The target is an isoprenylcysteine carboxylmethyltransferase family protein from an Anaerolineae bacterium, possibly a single domain of it: MIHKWIYGAGLAAVTTVRTYYAVNMPQPRQSDGDPTEKTLLFLQLLGMQILPLTYLFSNKLSFADYRMPRLLKAITTVLGAISFGGAAYLLHRSHADLGSNWRAELQEQPDQTLVTDGIYRVMRHPMYAAHWLWAIAQALLLPNWIAGPSFLVTFWPLYRHRVPREEAQMIATFGDDYRAYAEKVGRLI

The starting design is a 67-residue minibinder with two helices: SSQYAPLIYQIKLVITFIKYEKVKKKYKKGGGNKKLKKELKKLKKEMKILLKKLIKAYIEYQFNYPL

Structure prediction before any mutation:
Amino acid sequence: MIHKWIYGAGLAAVTTVRTYYAVNMPQPRQSDGDPTEKTLLFLQLLGMQILPLTYLFSNKLSFADYRMPRLLKAITTVLGAISFGGAAYLLHRSHADLGSNWRAELQEQPDQTLVTDGIYRVMRHPMYAAHWLWAIAQALLLPNWIAGPSFLVTFWPLYRHRVPREEAQMIATFGDDYRAYAEKVGRLI
Amino acid sequence: SSQYAPLIYQIKLVITFIKYEKVKKKYKKGGGNKKLKKELKKLKKEMKILLKKLIKAYIEYQFNYPL
């Protein structure tokens, strides 16, 4: 089915982007830390990777499959492709435009500079925006009550937990420069 | 090597899935050929192994390179 092939292609694209930046910009391993964040990261892995892969390559989730009218299916496939294409683009730009200031978790580095250029002129959190677009694409492309919405459901609490902490870290590091930036540029738009 | 593992296993899984679907189509057309049934069982077992390896790779990836 075309919608599964589009999802597979999008997943390959975002996996390639994440692998490229992990290899070329390695960060310290995530420290043993907040058990809440560890739980939320595992839930995100479940919703983002484990459940959709189980749906695509096994029949274990087939009990939750649903059907859509042909026209609605075509619409959700096109919108899902656009959403996933945007996700891959923003994921790439969020890392490329940040350069050496990119970090895999909430850690300070003494030589950090505040990046407000490139995609960061448009939104403060393009990496999280990319993940929202990916989650939306998954819901549109996978007609399954579990594998479709799973990323949306698991990403929301992780997003709500991490964004305020990351912004507090940016304020602690950059002070009024970050506050001024935040007044001009929205989180996701 | 572990940094490339999700991409490698995803590619292998897709290739094996394509082979499985082609053989499955031939099996349905051929009315239950025993050689094709044996090949389907082999490919299905291989996909299960690759899926487990991919999930394990993503678990290690997520906690080493989160988000």

The site is a largely helical, hydrophobic surface of the target that includes Trp5, Thr15, Arg18, Leu45, Leu53, Phe57 and His131. All structures and binding outcomes here are computed, not measured. Each mutant is compared with the parent, meaning the best design so far.

## Mutant 1

Q: Gln3, in the binder's opening loop, rests against the target's Val23. What does Q3N do to binding?

A: Nothing notable; predicted binding holds steady, and the parent stays. The shorter Asn still reaches Val23, which may explain the tolerance.

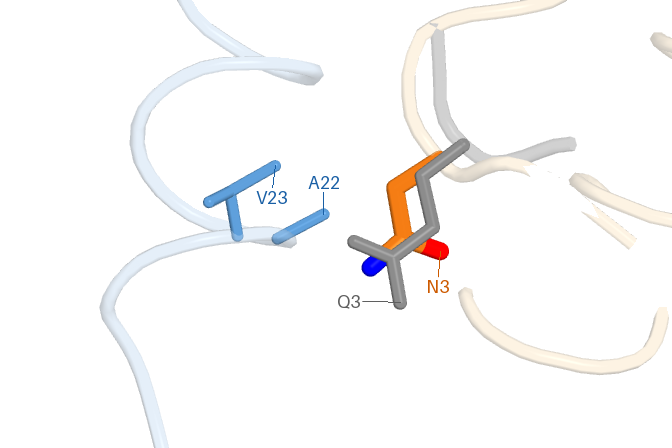
Q3N near the target's Ala22 and Val23, with the old side chain gray, the new one orange and target residues blue. Only one of the repeated predictions is pictured each time, with dashes for its possible hydrogen bonds; only those that persist from model to model count as bonds in the text.

## Mutant 2

Q: The binder's Leu13 touches the target's Phe57, and Leu51 touches Leu53. Its terminal Leu67 meets Met127, Tyr128 and His131, with a backbone hydrogen bond to Arg18. After L13E, L51R and L67K, does it bind more or less avidly?

A: Less avidly, the prediction suggests, so the parent stays. No reliable pose emerges. Putting charges at three largely nonpolar contacts is plausibly costly, though no single replacement can be blamed.

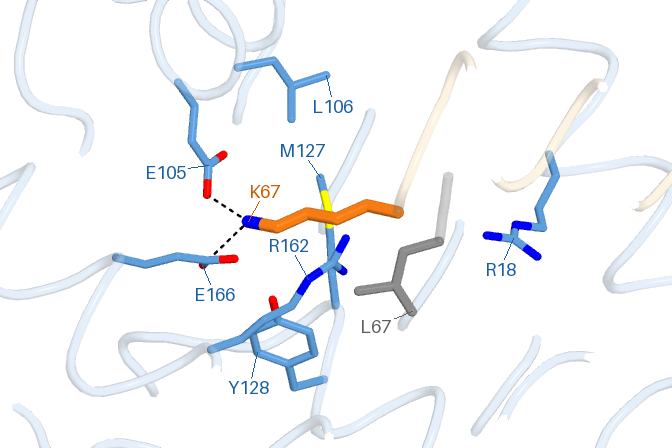
L67K with target residues including Arg18, Met127 and Tyr128.

## Mutant 3

Q: Val14, in the binder's first helix, only grazes the target's Trp5 and Phe57. Does V14M leave the target bound more firmly?

A: Yes, more firmly in the model, and this becomes the parent. Met14 lightly brushes the target's Gly8, Ala12 and Phe57. A flexible side chain may fit better here, but such faint contacts do not explain the gain.

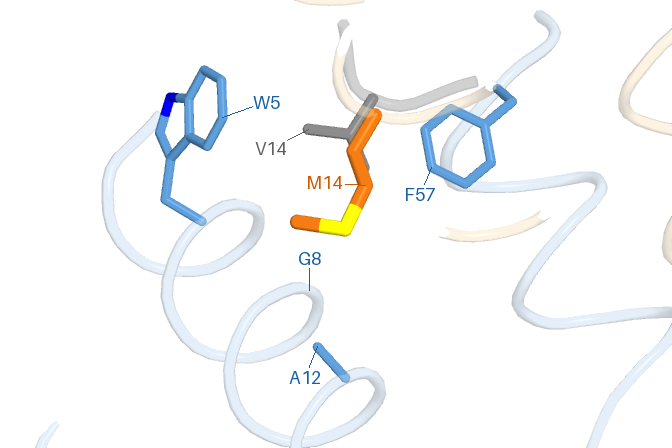
V14M with the target's Trp5, Gly8, Ala12 and Phe57.

## Mutant 4

Q: The binder's Leu7, also in the first helix, lies against the target's Thr15, Thr16 and Thr19. Is binding worse or better with L7W?

A: Worse, as predicted, so it is dropped. Trp keeps all three contacts and adds a hydrogen bond to Thr16, while the binder's Gln3 loses the target's Val23. The bulky ring may shift how the helix sits.

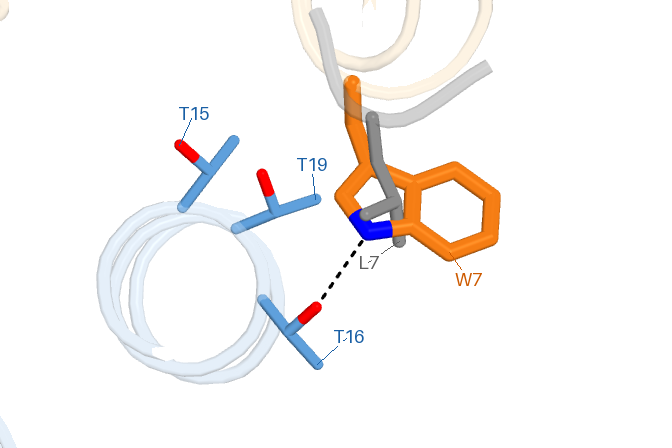
L7W with the target's Thr15, Thr16 and Thr19.

## Mutant 5

Q: In the binder's second helix, Leu51 touches the target's Leu53, and Tyr61 touches Arg18 and Ala22. Pro66, in the tail, skims Arg29, Leu41 and Arg162. What do L51K, Y61F and P66I do to binding?

A: They weaken predicted binding, and the parent stays. Lys51 keeps Leu53 and hydrogen-bonds to the target's Thr54, Phe61 keeps both partners, and Ile66 reaches Trp102. The binder's Tyr58 loses Leu53. A charge beside nonpolar surface or a looser tail could be responsible.

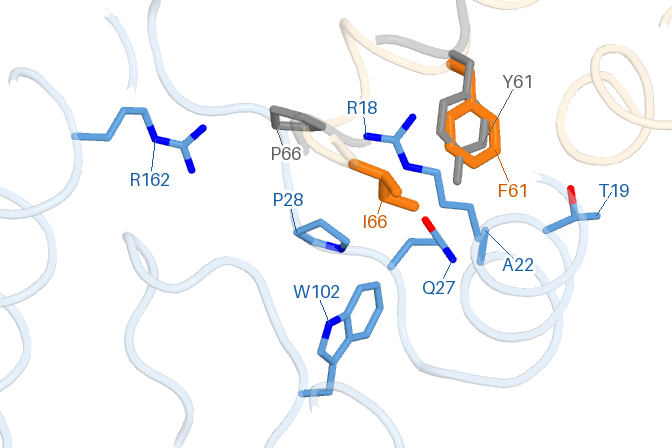
P66I and Y61F with target residues including Arg18, Ala22 and Trp102.

## Mutant 6

Q: The binder's Gln3 touches the target's Val23, and Tyr4 touches Thr19 and Val23. After Q3E and Y4V, does it bind more or less avidly?

A: More avidly, by the computation, and both carry forward. Glu3 contacts Ala22 as well as Val23, while Val4 keeps only Thr19. The binder's distant Leu67 gains the target's Phe155. Removing the large ring may let the binder settle, but the two effects are not separated.

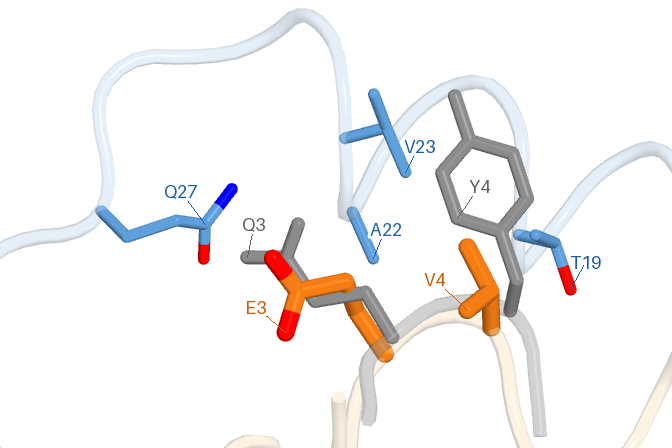
Q3E and Y4V with the target's Thr19, Ala22, Val23 and Gln27.

## Mutant 7

Q: Gln62, late in the binder's second helix, hydrogen-bonds to the backbone of the target's Leu41. Does Q62E leave the target bound more firmly?

A: No, about as firmly in the model, so the parent stays. Glu62 forms a salt bridge with the target's Arg18 and lies against Leu45 and Met48. The lost hydrogen bond and the cost of stripping water from a charge may offset this.

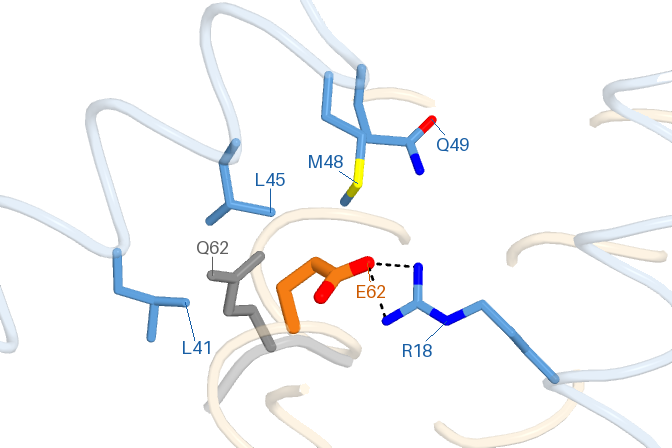
Q62E with target residues including Arg18, Leu41, Leu45 and Met48.

## Mutant 8

Q: The binder's Tyr58 hydrogen-bonds to the target's Thr15 and touches Gln49 and Leu53, while Gln62 bonds to Leu41's backbone. Leu67 meets Gln44, His131 and Phe155, its backbone bonding to Arg162. Is binding worse or better with Y58V, Q62E and L67M?

A: Better, as predicted, and all three enter the parent. Val58 touches the target's Leu45 and Gln49, and Glu62 again pairs with Arg18. Met67 nestles among Met127, Tyr128, His131, Phe155 and Leu158. Since Q62E alone is neutral, the gain probably requires one or both of the others.

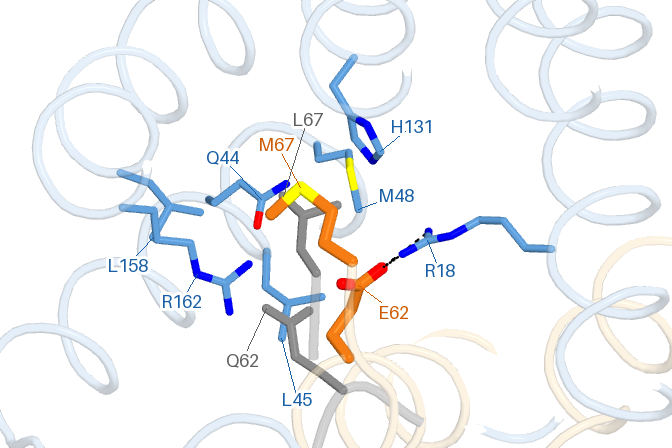
L67M and Q62E with target residues including Arg18, Leu45, His131 and Leu158.

## Mutant 9

Q: The binder's Leu51 touches the target's Leu53 and Phe57, Phe63 covers Leu41, Phe42 and Leu45, and Met67 occupies the pocket around His131. What do L51K, F63K and M67F do to binding?

A: They weaken predicted binding greatly, and none is kept. Lys51 trades its partners for the target's Thr54, and Lys63 finds no lasting contact. Phe67 retains most of the pocket but loses Met127. Lost hydrophobic packing is a plausible cause, though the blame cannot be divided.

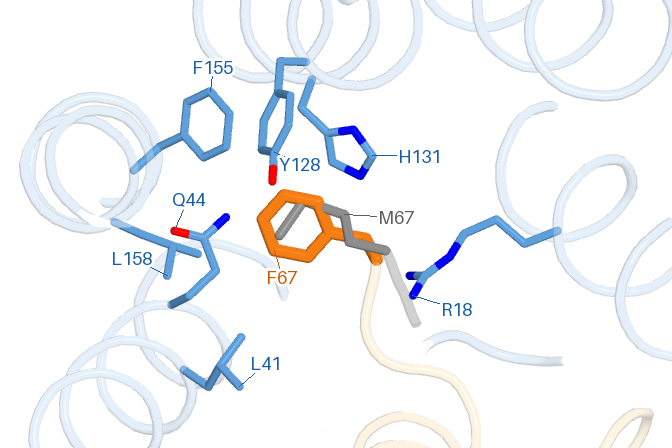
M67F with target residues including Tyr128, His131, Phe155 and Leu158.

## Mutant 10

Q: Ile18, in the binder's first helix, leans on the target's Trp5. After I18G, does it bind more or less avidly?

A: More avidly, the model suggests, and Gly18 carries forward. It scarcely touches Trp5, but the binder's Met14 gains the target's Gly8, Phe17 gains Met1, and Glu3's backbone bonds to Thr19. The binder's Leu7 and Phe63 lose contacts. Glycine usually destabilizes helices, but here the extra room may let the helix reseat.

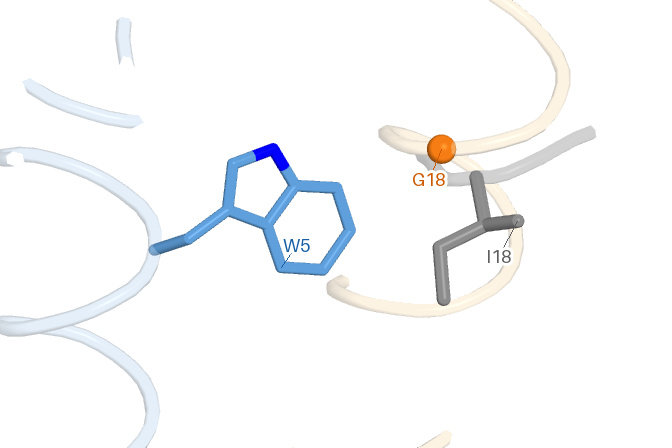
I18G with the target's Trp5.

## Mutant 11

Q: The binder's Leu51 sits against the target's Leu53 and Phe57. Does L51Y leave the target bound more firmly?

A: No, predicted binding is about equally firm, and the parent stays. Tyr51 gives up both partners to touch and hydrogen-bond with the target's Thr54. That packing therefore looks replaceable, and its loss alone probably cannot explain mutant 9.

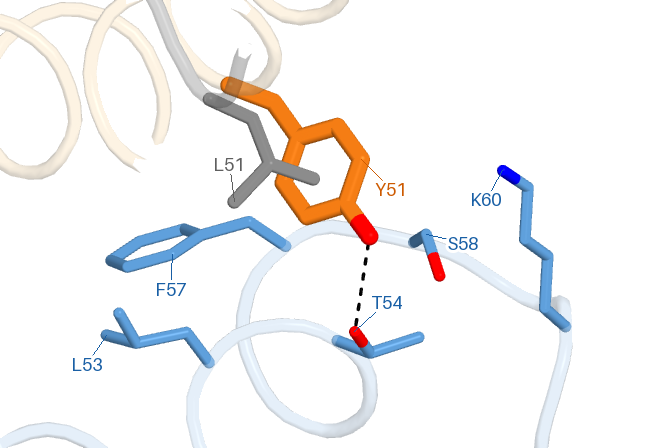
L51Y with target residues including Leu53, Thr54 and Phe57.

## Mutant 12

Q: The binder's Phe17 touches the target's Met1, Trp5 and Phe57. Tyr61 touches Arg18 and Ala22 and bonds to Arg18's backbone, while Met67 fills the His131 pocket. Is binding worse or better with F17A, Y61F and M67Q?

A: Neither; the prediction is essentially unchanged, so the parent stays. Ala17 keeps only Phe57, and Phe61 loses the hydrogen bond. Gln67 touches Met127 and keeps a backbone bond to the target's Arg162. The contacts do not explain why these losses cost so little.

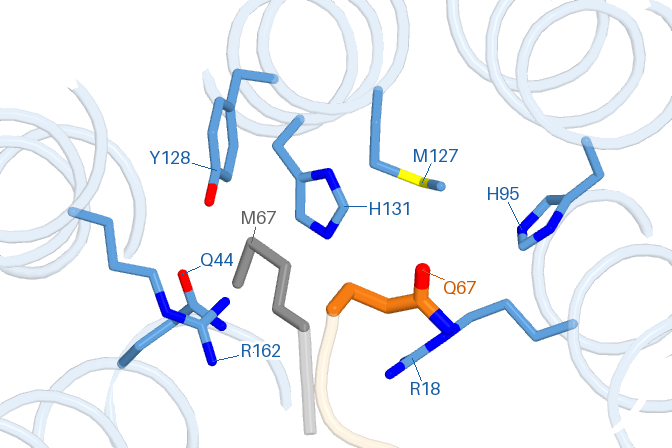
M67Q with target residues including Met127, His131 and Arg162.

## Mutant 13

Q: The binder's Leu13 touches the target's Phe57, while Phe63 now has no persistent partner. What do L13F and F63L do to binding?

A: They sharply weaken predicted binding and are dropped. Phe13 still touches Phe57, and Leu63 remains unengaged. The binder's Phe17 loses the target's Met1, and Met47 loses Phe57. Crowding at position 13 or an indirect role for Phe63 could be the cause.

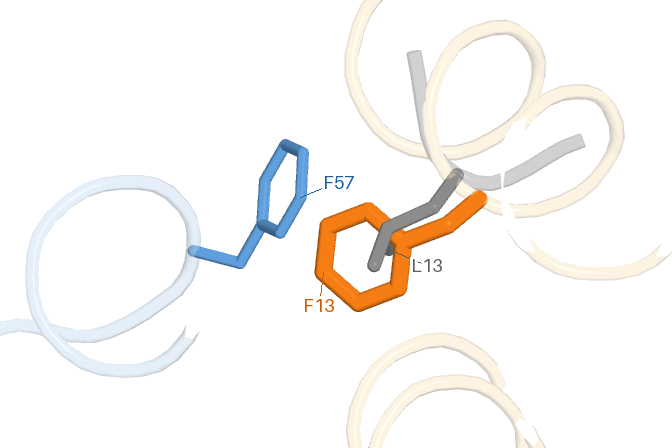
L13F with the target's Phe57.

## Mutant 14

Q: The binder's Phe17 lies against the target's Met1, Trp5 and Phe57. After F17W, does it bind more or less avidly?

A: Apparently neither; modelled binding looks unchanged, and the parent stays. Trp17 keeps Trp5 and Phe57, exchanging Met1 for the target's Lys4 and Leu56. With Ala also tolerated in mutant 12, this position seems forgiving about size.

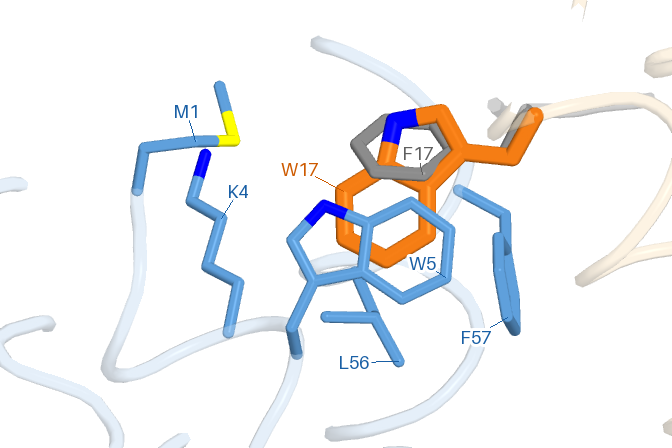
F17W with the target's Met1, Lys4, Trp5, Leu56 and Phe57.

## Mutant 15

Q: The binder's Gln10 touches the target's Leu11 and hydrogen-bonds to Thr15 and the backbone of Ala12, while Leu13 touches Phe57. Do Q10L and L13A leave the target bound more firmly?

A: Yes, more firmly by prediction, and both are kept. Leu10 contacts Leu11, Ala12 and Phe57, and Ala13 still reaches Phe57, as the binder's Leu54 now does too. Leucine may suit this nonpolar patch better than an amide, with alanine making room, but neither is tested alone.

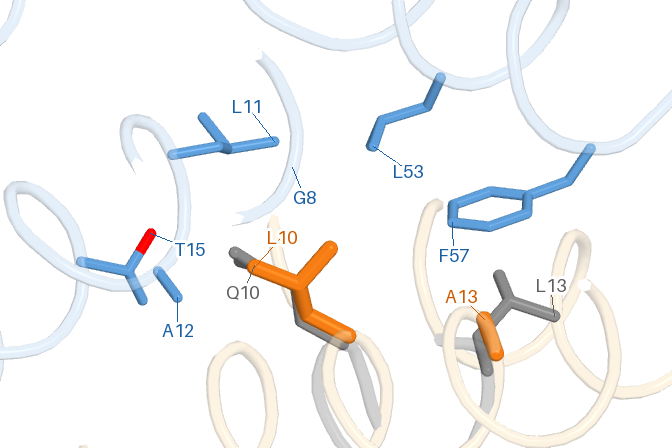
Q10L and L13A with target residues including Leu11, Ala12, Thr15 and Phe57.

## What the target wants

Mutant 15 is the best design overall, with a confidently modelled interface and far better predicted binding than the start. It carries Q3E, Y4V, Q10L, L13A, V14M, I18G, Y58V, Q62E and L67M.

Its sequence is: SSEVAPLIYLIKAMITFGKYEKVKKKYKKGGGNKKLKKELKKLKKEMKILLKKLIKAVIEYEFNYPM

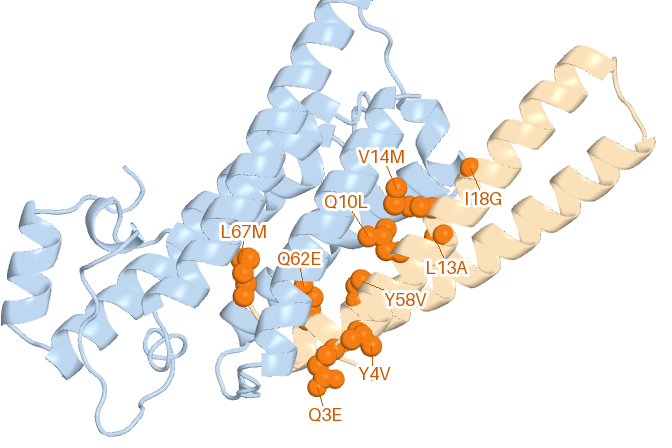
The final complex, with the target pale blue, the binder pale orange and side chains that differ from the start as orange spheres.

The predictions favor nonpolar packing around the target's Phe57 and Leu53, supplied by the binder's Leu10, Ala13, Met14, Phe17, Leu51 and Leu54, with some latitude at 17 and 51. They also favor less bulk at binder positions 4, 13, 18 and 58, although only Gly18 is tested in isolation.

At the target's Arg18, the favored design places Tyr61 and an acidic Glu62, though that salt bridge brings no predicted gain alone. Its flexible Met67 sits against the target's His131, Phe155 and Leu158, but Gln is tolerated there in one combination.

The predictions argue against Trp at binder position 7. More tentatively, since these replacements come only in groups, they disfavor Phe or Glu at 13, a positive charge at 51, and replacing Phe63.